Student: The target is 40S ribosomal protein S13-2 from lamiids, possibly just one domain of it: MCVKSVTGSKILRILKAHGLAPEIPEDLYHLIKKAVAIRKHLERNRKDKDSKFRLILVESRIHRLARYYKKTKKLPPVWKYESTTASTLVA

The starting nanobody, with residues numbered sequentially along the chain: QVQLQESGGGLVQPGGSLRLSCAASGSVTSIYNNGWYRQAPGKQRELVAAILHLDRLIYADSVKGRFTISRDNAKNTVYLQMNSLKPEDTAVYYCTAELEDSPLTYWGQGTQVTVSS

Structure prediction before any mutation:
């Protein structure tokens, strides 16, 4: 299967059709992946204030989407985003 | 449906001030996040300021101390007070809103801010 450089949305739909999709909604998954990448960048570049602010914004969006998906039953109500273990949620 | 409309842009001299407003209309429920972005010709769109859930504030380094984001949730309106304007602030400014009950980010159509002598 082609990597995400084609389209993340198309790849996720194909995986769902074959029972291989992750439990996390596609848009939330991509935000978590972005947050993990930014956090990894900040480990090497602690003084990059713009990336620090970008991480705060991305994590706010993660929390908003998680609350929304719990209300609409697309996520279990006990599901939580934790920045320290978020890398285990994504490939 | 939610529509966002920016206002308050225009032409101003360096050192001047402008106040942008962005009103949300339509099926507006609880607003979670508001933001302001800008895009100068030939450049990528960049975050200027955001006011997040619980009124947490974010500013780009280039505007910190000069710009102030605020909102009036009763009017579903977010503001950007821009002081000590520089030619580098010239751009189209866009507002955003993210609601608690939608996965979407809503965008305005933009308002032009031009700082020139």
């Amino acid at each position: 299967m082609c990597v995400k450089s084609v389209t993340g949305s198309k790849i996720l739909r194909i995986l769902k059709a074959h029972g291989l999709a992750p439990e996390i909604p596609e848009d939330l998954y991509h935000l978590i992946k972005k947050a993990v990448a930014i956090r990894k960048h900040l480990e090497r570049n602690r003084k990059d204030k713009d990336s620090k602010f970008r991480l705060i914004l991305v994590e706010s969006r993660i929390h908003r989407l998680a609350r929304y998906y719990k209300k609409t039953k697309k996520l279990p109500p006990v599901w939580k985003y934790e920045s320290t273990t978020a890398s285990t949620l994504v490939a | 449906q939610v529509q966002l409309q920016e206002s308050g842009g225009g032409l101003v001299q360096p050192g001047g001030s402008l106040r942008l407003s962005c009103a949300a209309s339509g099926s507006v429920t609880s607003i979670y996040n508001n933001g302001w972005y800008r895009q100068a010709p030939g450049k990528q769109r960049e975050l200027v300021a955001a006011i997040l859930h619980l009124d947490r504030l974010i500013y780009a380094d280039s505007v910190k101390g000069r710009f102030t984001i605020s909102r009036d949730n009763a009017k579903n309106t977010v503001y950007l007070q821009m002081n000590s304007l520089k030619p580098e602030d010239t751009a189209v400014y866009y507002c955003t809103a993210e609601l608690e009950d939608s996965p979407l980010t809503y965008w305005g159509q933009g308002t032009q801010v031009t700082v020139s002598s």

Tutor: The structures here are all modeled, so every effect on binding is a prediction rather than a measurement.

Student: What does Y32→Q + T105→Y do to the nanobody?

Tutor: Predicted affinity is much lower, so the starting design stays. Its Y32, in CDR1, lies against target R64, which T105 in CDR3 only grazes. The candidate has no reliable docking position. Losing an aromatic ring beside arginine could matter, as could added bulk at 105, but this pair cannot separate them.

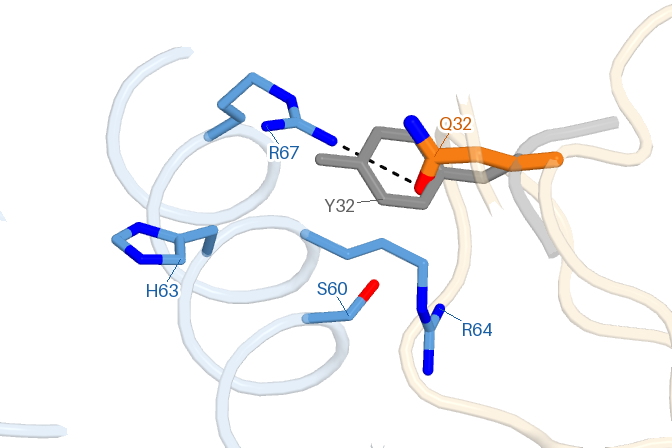
Y32→Q near target S60, H63, R64 and R67, with the old side chain gray, the new one orange and target residues blue. Throughout, dashed lines are the polar contacts of just the one model drawn; the text follows the consensus of the predictions, so the two can differ.

Student: And S30→V + N34→D + L54→G?

Tutor: Predicted affinity is higher, and this becomes the best design so far. None of these CDR1 and CDR2 positions touches the target consistently, before or after. Elsewhere, the backbone of binder L104 gains a hydrogen bond to target R64. The loops may settle differently, though no single edit can take the credit.

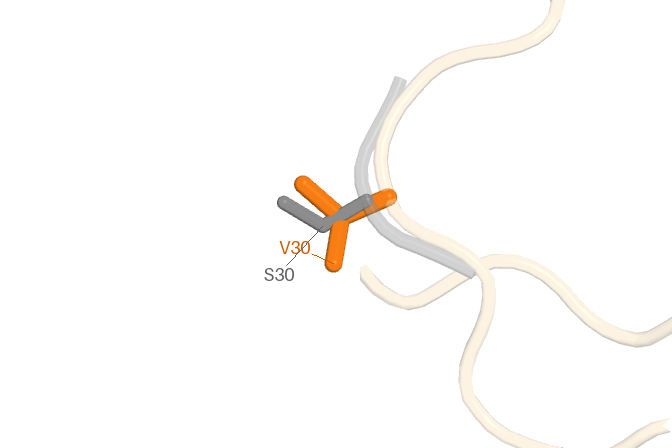
S30→V, with no target residue close enough to draw.

Student: What about Y32→V + N33→A + D101→W?

Tutor: The candidate has far lower predicted affinity and is dropped. Valine removes the ring against target R64, alanine cannot make N33's side-chain hydrogen bond to target S60, and tryptophan adds bulk where D101 skims target Y68. Any of these might explain why the complex can no longer be modeled convincingly.

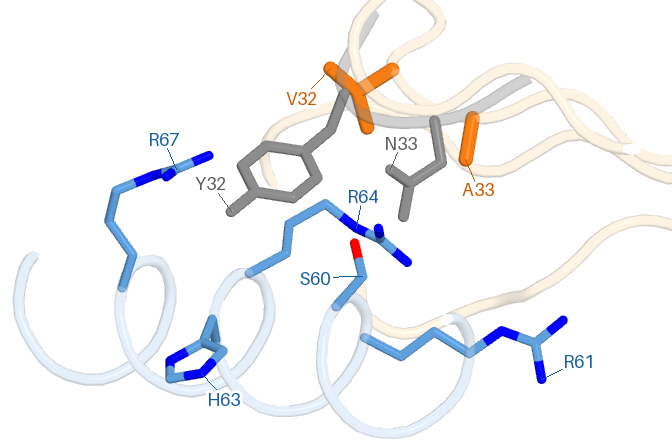
Y32→V + N33→A beside target S60, R61, H63, R64 and R67.

Student: How does Y59→R + L99→I + D101→Q fare?

Tutor: Predicted affinity is lower, so we keep none of them. Binder positions 59 and 101 still just brush target F53 and Y68, and 99 keeps its backbone hydrogen bond to target R64. The bond from binder L104 to R64 disappears, perhaps reflecting a small CDR3 rearrangement.

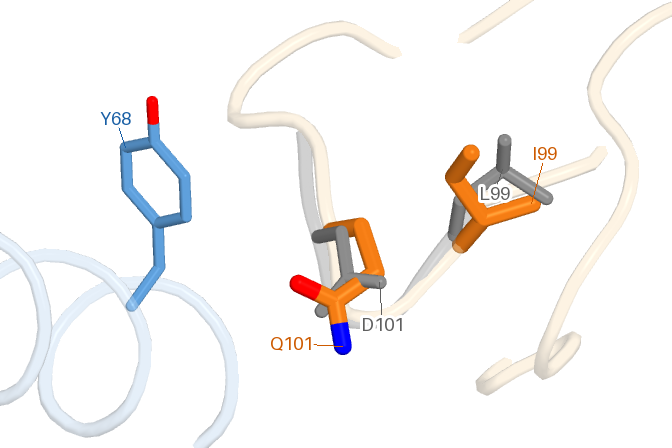
L99→I + D101→Q, shown with target Y68.

Student: What happens with Y32→I alone?

Tutor: Much lower predicted affinity rules it out, and the model finds no dependable binding position. Isoleucine is hydrophobic, but it lacks the flat ring that can lie along target R64. Since this is the only edit, it suggests that hydrophobicity alone is insufficient here.

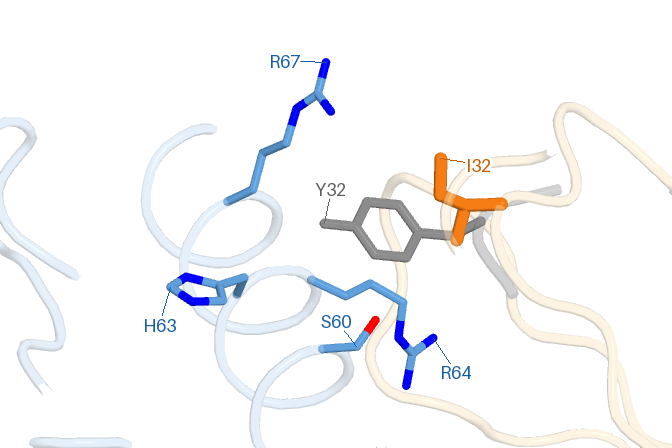
Y32→I laid onto the earlier design's pose, near target S60, H63, R64 and R67.

Student: And D34→N + T105→V?

Tutor: With higher predicted affinity, this is now the best design so far. Position 34 returns to its original asparagine, still without a lasting target contact. V105, like the threonine, lightly touches target R61 and R64. Valine may suit the arginines' nonpolar stems, but the contacts neither explain the gain nor show which edit supplies it.

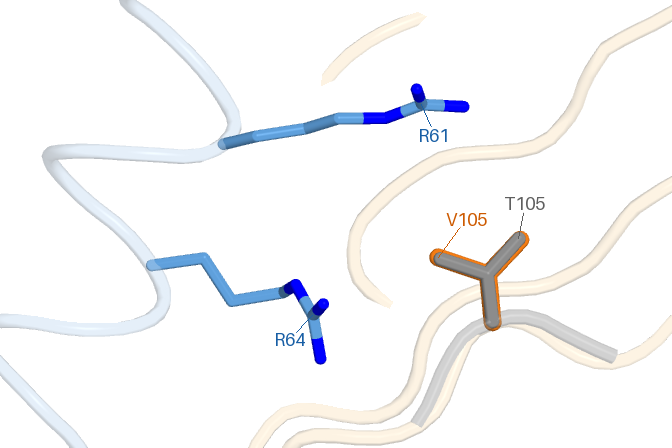
T105→V beside target R61 and R64.

Student: What does T29→S change?

Tutor: Predicted affinity is about the same, so T29 stays. Neither residue at this CDR1 position engages the target consistently, which fits a missing methyl group making little difference.

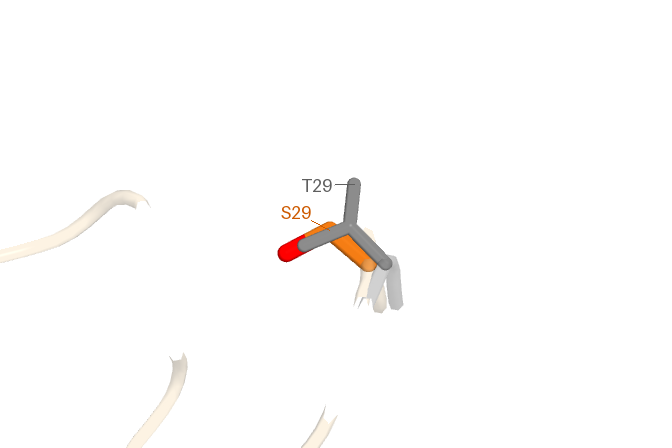
T29→S, with no target residue within drawing range.

Student: What about L57→K in the binder's CDR2?

Tutor: Predicted affinity is higher, and K57 joins the best design so far. Neither leucine nor lysine holds a contact with the target, and neighboring binder I58 actually loses its contact with target I56. Lysine may suit a solvent-facing position, but the interface does not explain the improvement.

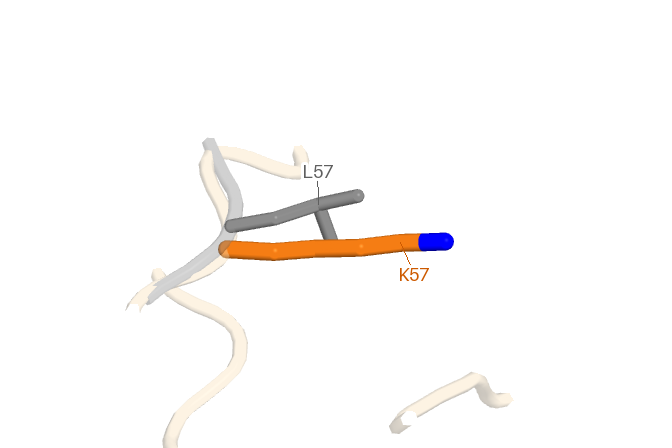
Binder L57→K, with no target residue near enough to show.

Student: How about N33→W + Y59→T + L99→I?

Tutor: This one is set aside with far lower predicted affinity and no trustworthy docked arrangement. Previously, N33 hydrogen-bonds to target S60, Y59 grazes target F53, and L99's backbone bonds to target R64. Tryptophan could crowd the spot that a small polar asparagine fills, though the other edits may contribute.

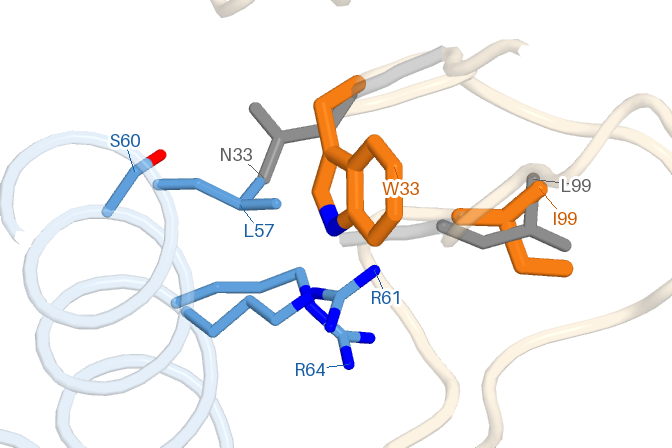
N33→W + L99→I laid onto the earlier design's pose, with target L57, S60, R61 and R64.

Student: And E98→A + S102→M in CDR3?

Tutor: Predicted affinity is much lower, and both are discarded. E98 rests against target R61 and R64 and forms salt bridges with them, while S102 makes a backbone hydrogen bond to R64. The candidate's placement becomes uncertain. Removing the negative charge is the likelier cause, because methionine retains the backbone groups, but the pair does not prove it.

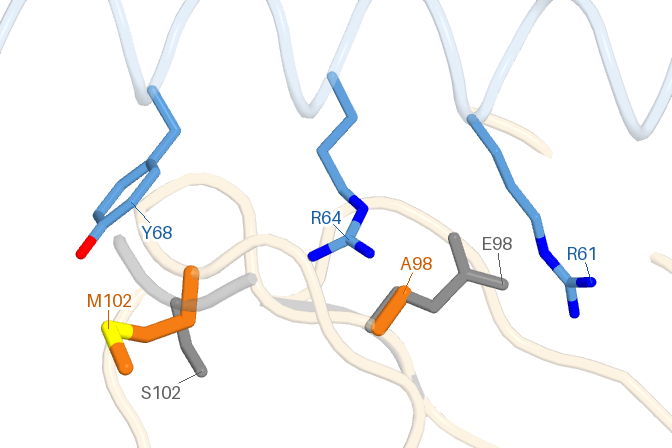
E98→A + S102→M laid onto the earlier design's pose, with target R61, R64 and Y68.

Student: What does Y32→W give?

Tutor: Predicted affinity is essentially unchanged, so tyrosine stays. Tryptophan keeps the contact with target R64, reaches target H63 and R67, and hydrogen-bonds to target S60, including its backbone. Binder E100 also comes to rest against R67. Another aromatic ring seems acceptable here, yet the extra contacts bring no clear predicted benefit.

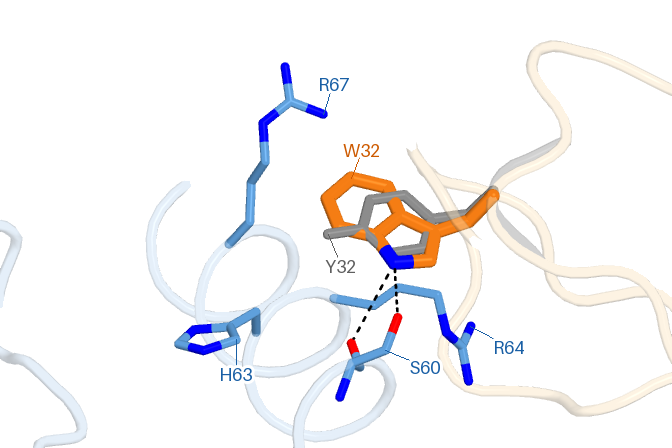
Y32→W among target S60, H63, R64 and R67.

Student: And L99→Y?

Tutor: Predicted affinity is higher, making this the best design so far. The backbone hydrogen bond to target R64 persists, and the contact changes lie elsewhere. Binder L47 gains target F53, and binder I58 regains target I56 while leaving target L57. Binder L52 loses both target I56 and L57. Tyrosine may act indirectly, by adjusting how the nanobody sits on this hydrophobic patch.

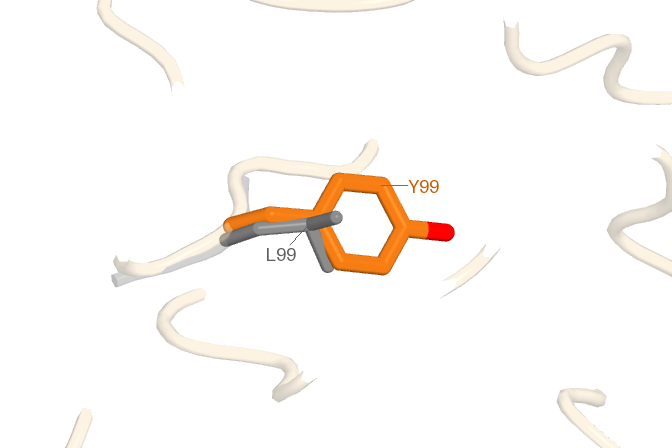
L99→Y, with no target residue close enough to appear.

Student: What comes of R56→Y + I58→P + T96→Q?

Tutor: The candidate's predicted affinity is lower, so it is not kept. Binder Y56 touches target I56 as the arginine does, and Q96, like threonine, only skims target R61. P58 retains target F53 but loses target I56. Binder L52 also leaves target S60, and Y99 loses its backbone bond to target R64. Proline might distort CDR2, although its effect is not isolated.

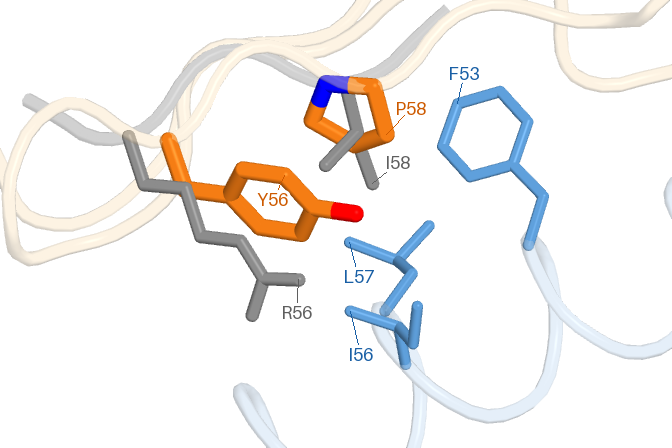
I58→P + R56→Y beside target F53, I56 and L57.

Student: And Y59→N + T96→H?

Tutor: Predicted affinity is far lower, and we carry neither forward. These positions remain at the fringes of target F53 and R61, respectively. Binder D61 gains a backbone hydrogen bond to target D50, but binder L52 loses target S60 and I58 loses target I56. The edited residues may support their neighbors, though these changes hardly explain so large a drop.

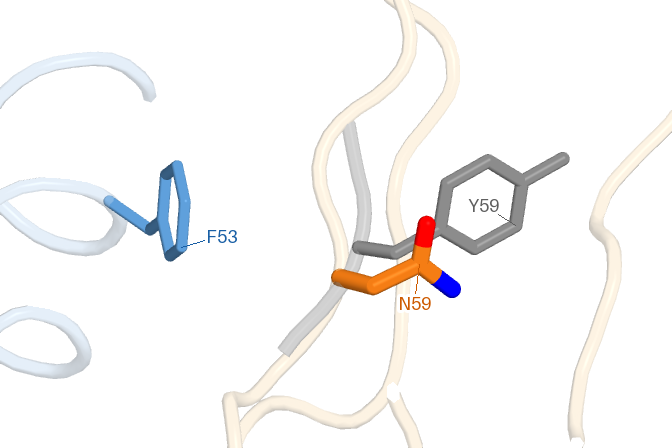
Y59→N next to target F53.

Student: What does E98→V do by itself?

Tutor: It leaves predicted affinity much lower, so E98 stays. Valine cannot form the salt bridges to target R61 and R64, and the nanobody no longer docks in a credible way. Together with the alanine candidate, this suggests that the arginines need a negatively charged partner.

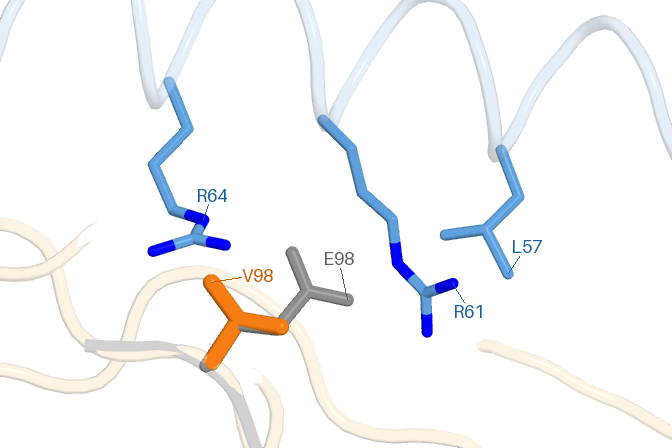
E98→V laid onto the earlier design's pose, near target L57, R61 and R64.

Student: What about Y32→Q alone, on the best design so far?

Tutor: Predicted affinity is far lower, and the edit is rejected. Glutamine still lies against target R64 and adds a hydrogen bond to target R67, while binder Y99 loses its backbone bond to R64. Given the valine, isoleucine and tryptophan candidates, the likely requirement is a broad aromatic face, which a new hydrogen bond does not replace.

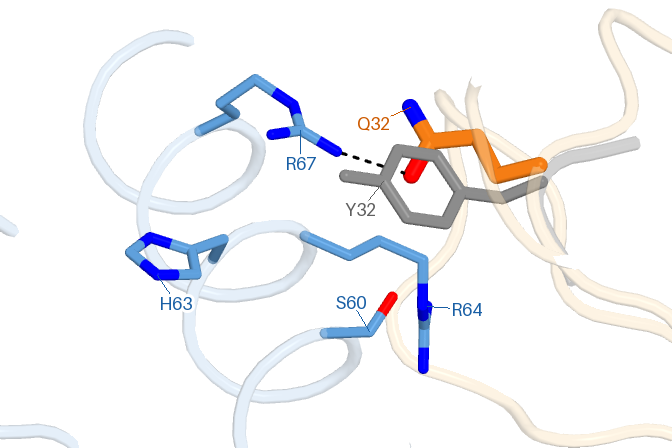
Y32→Q on this later design, with target S60, H63, R64 and R67.

Student: And L52→W?

Tutor: The result is much lower predicted affinity, so L52 remains. Leucine sits against target S60. Tryptophan keeps that contact, hydrogen-bonds to it and reaches target L57, but the nanobody shifts and binder N33 loses its hydrogen bond to S60. The larger ring probably pushes the partners out of their earlier fit.

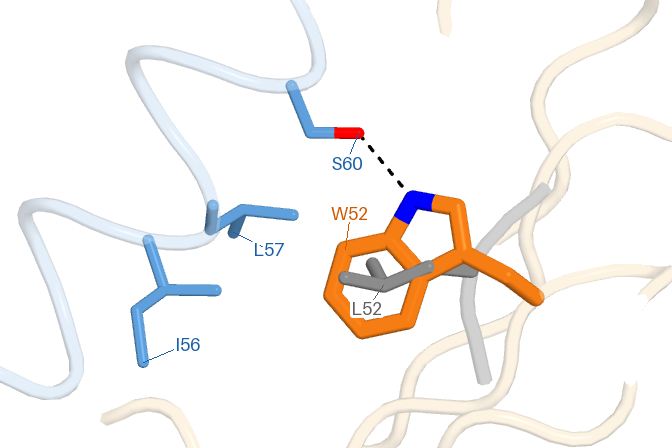
L52→W beside target I56, L57 and S60.

Student: Which design comes out best overall?

Tutor: The one carrying S30→V + L54→G + L57→K + L99→Y + T105→V. Its predicted affinity is far higher than the starting design's, and its interface is modeled with confidence: QVQLQESGGGLVQPGGSLRLSCAASGSVTVIYNNGWYRQAPGKQRELVAAILHGDRKIYADSVKGRFTISRDNAKNTVYLQMNSLKPEDTAVYYCTAEYEDSPLVYWGQGTQVTVSS

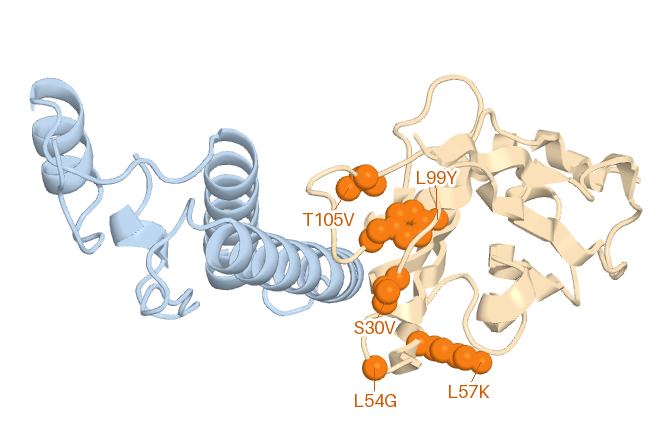
The whole final complex, with the target pale blue, the binder pale orange and side chains that differ from the start as orange spheres.

Student: So what does this target want from a binder?

Tutor: The predictions favor a binder organized around the target's helical R61 and R64. They favor glutamate at binder 98 to pair with both, and an aromatic ring, tyrosine or tryptophan, at 32 against R64. Binder Y37 hydrogen-bonds to R61, V105 rests against it, and the backbones of Y99 and S102 bond to R64.

Beside that center, the models place a small polar N33 and a moderately sized L52 at target S60. Binder L47, R56, I58 and A60 cover the hydrophobic patch of target F53, I56 and L57. Binder H53 hydrogen-bonds to target R67, and P103 meets target Y68. Many of these roles rest on contacts alone, without an isolated edit.

The predictions also favor binder K57 and Y99, apparently for indirect reasons. They argue against removing the charge at 98, losing the ring at 32 or putting tryptophan at 52, and more tentatively against changing N33, I58, Y59 or T96. Preserving the fit around the target's arginines appears to matter more than adding contacts.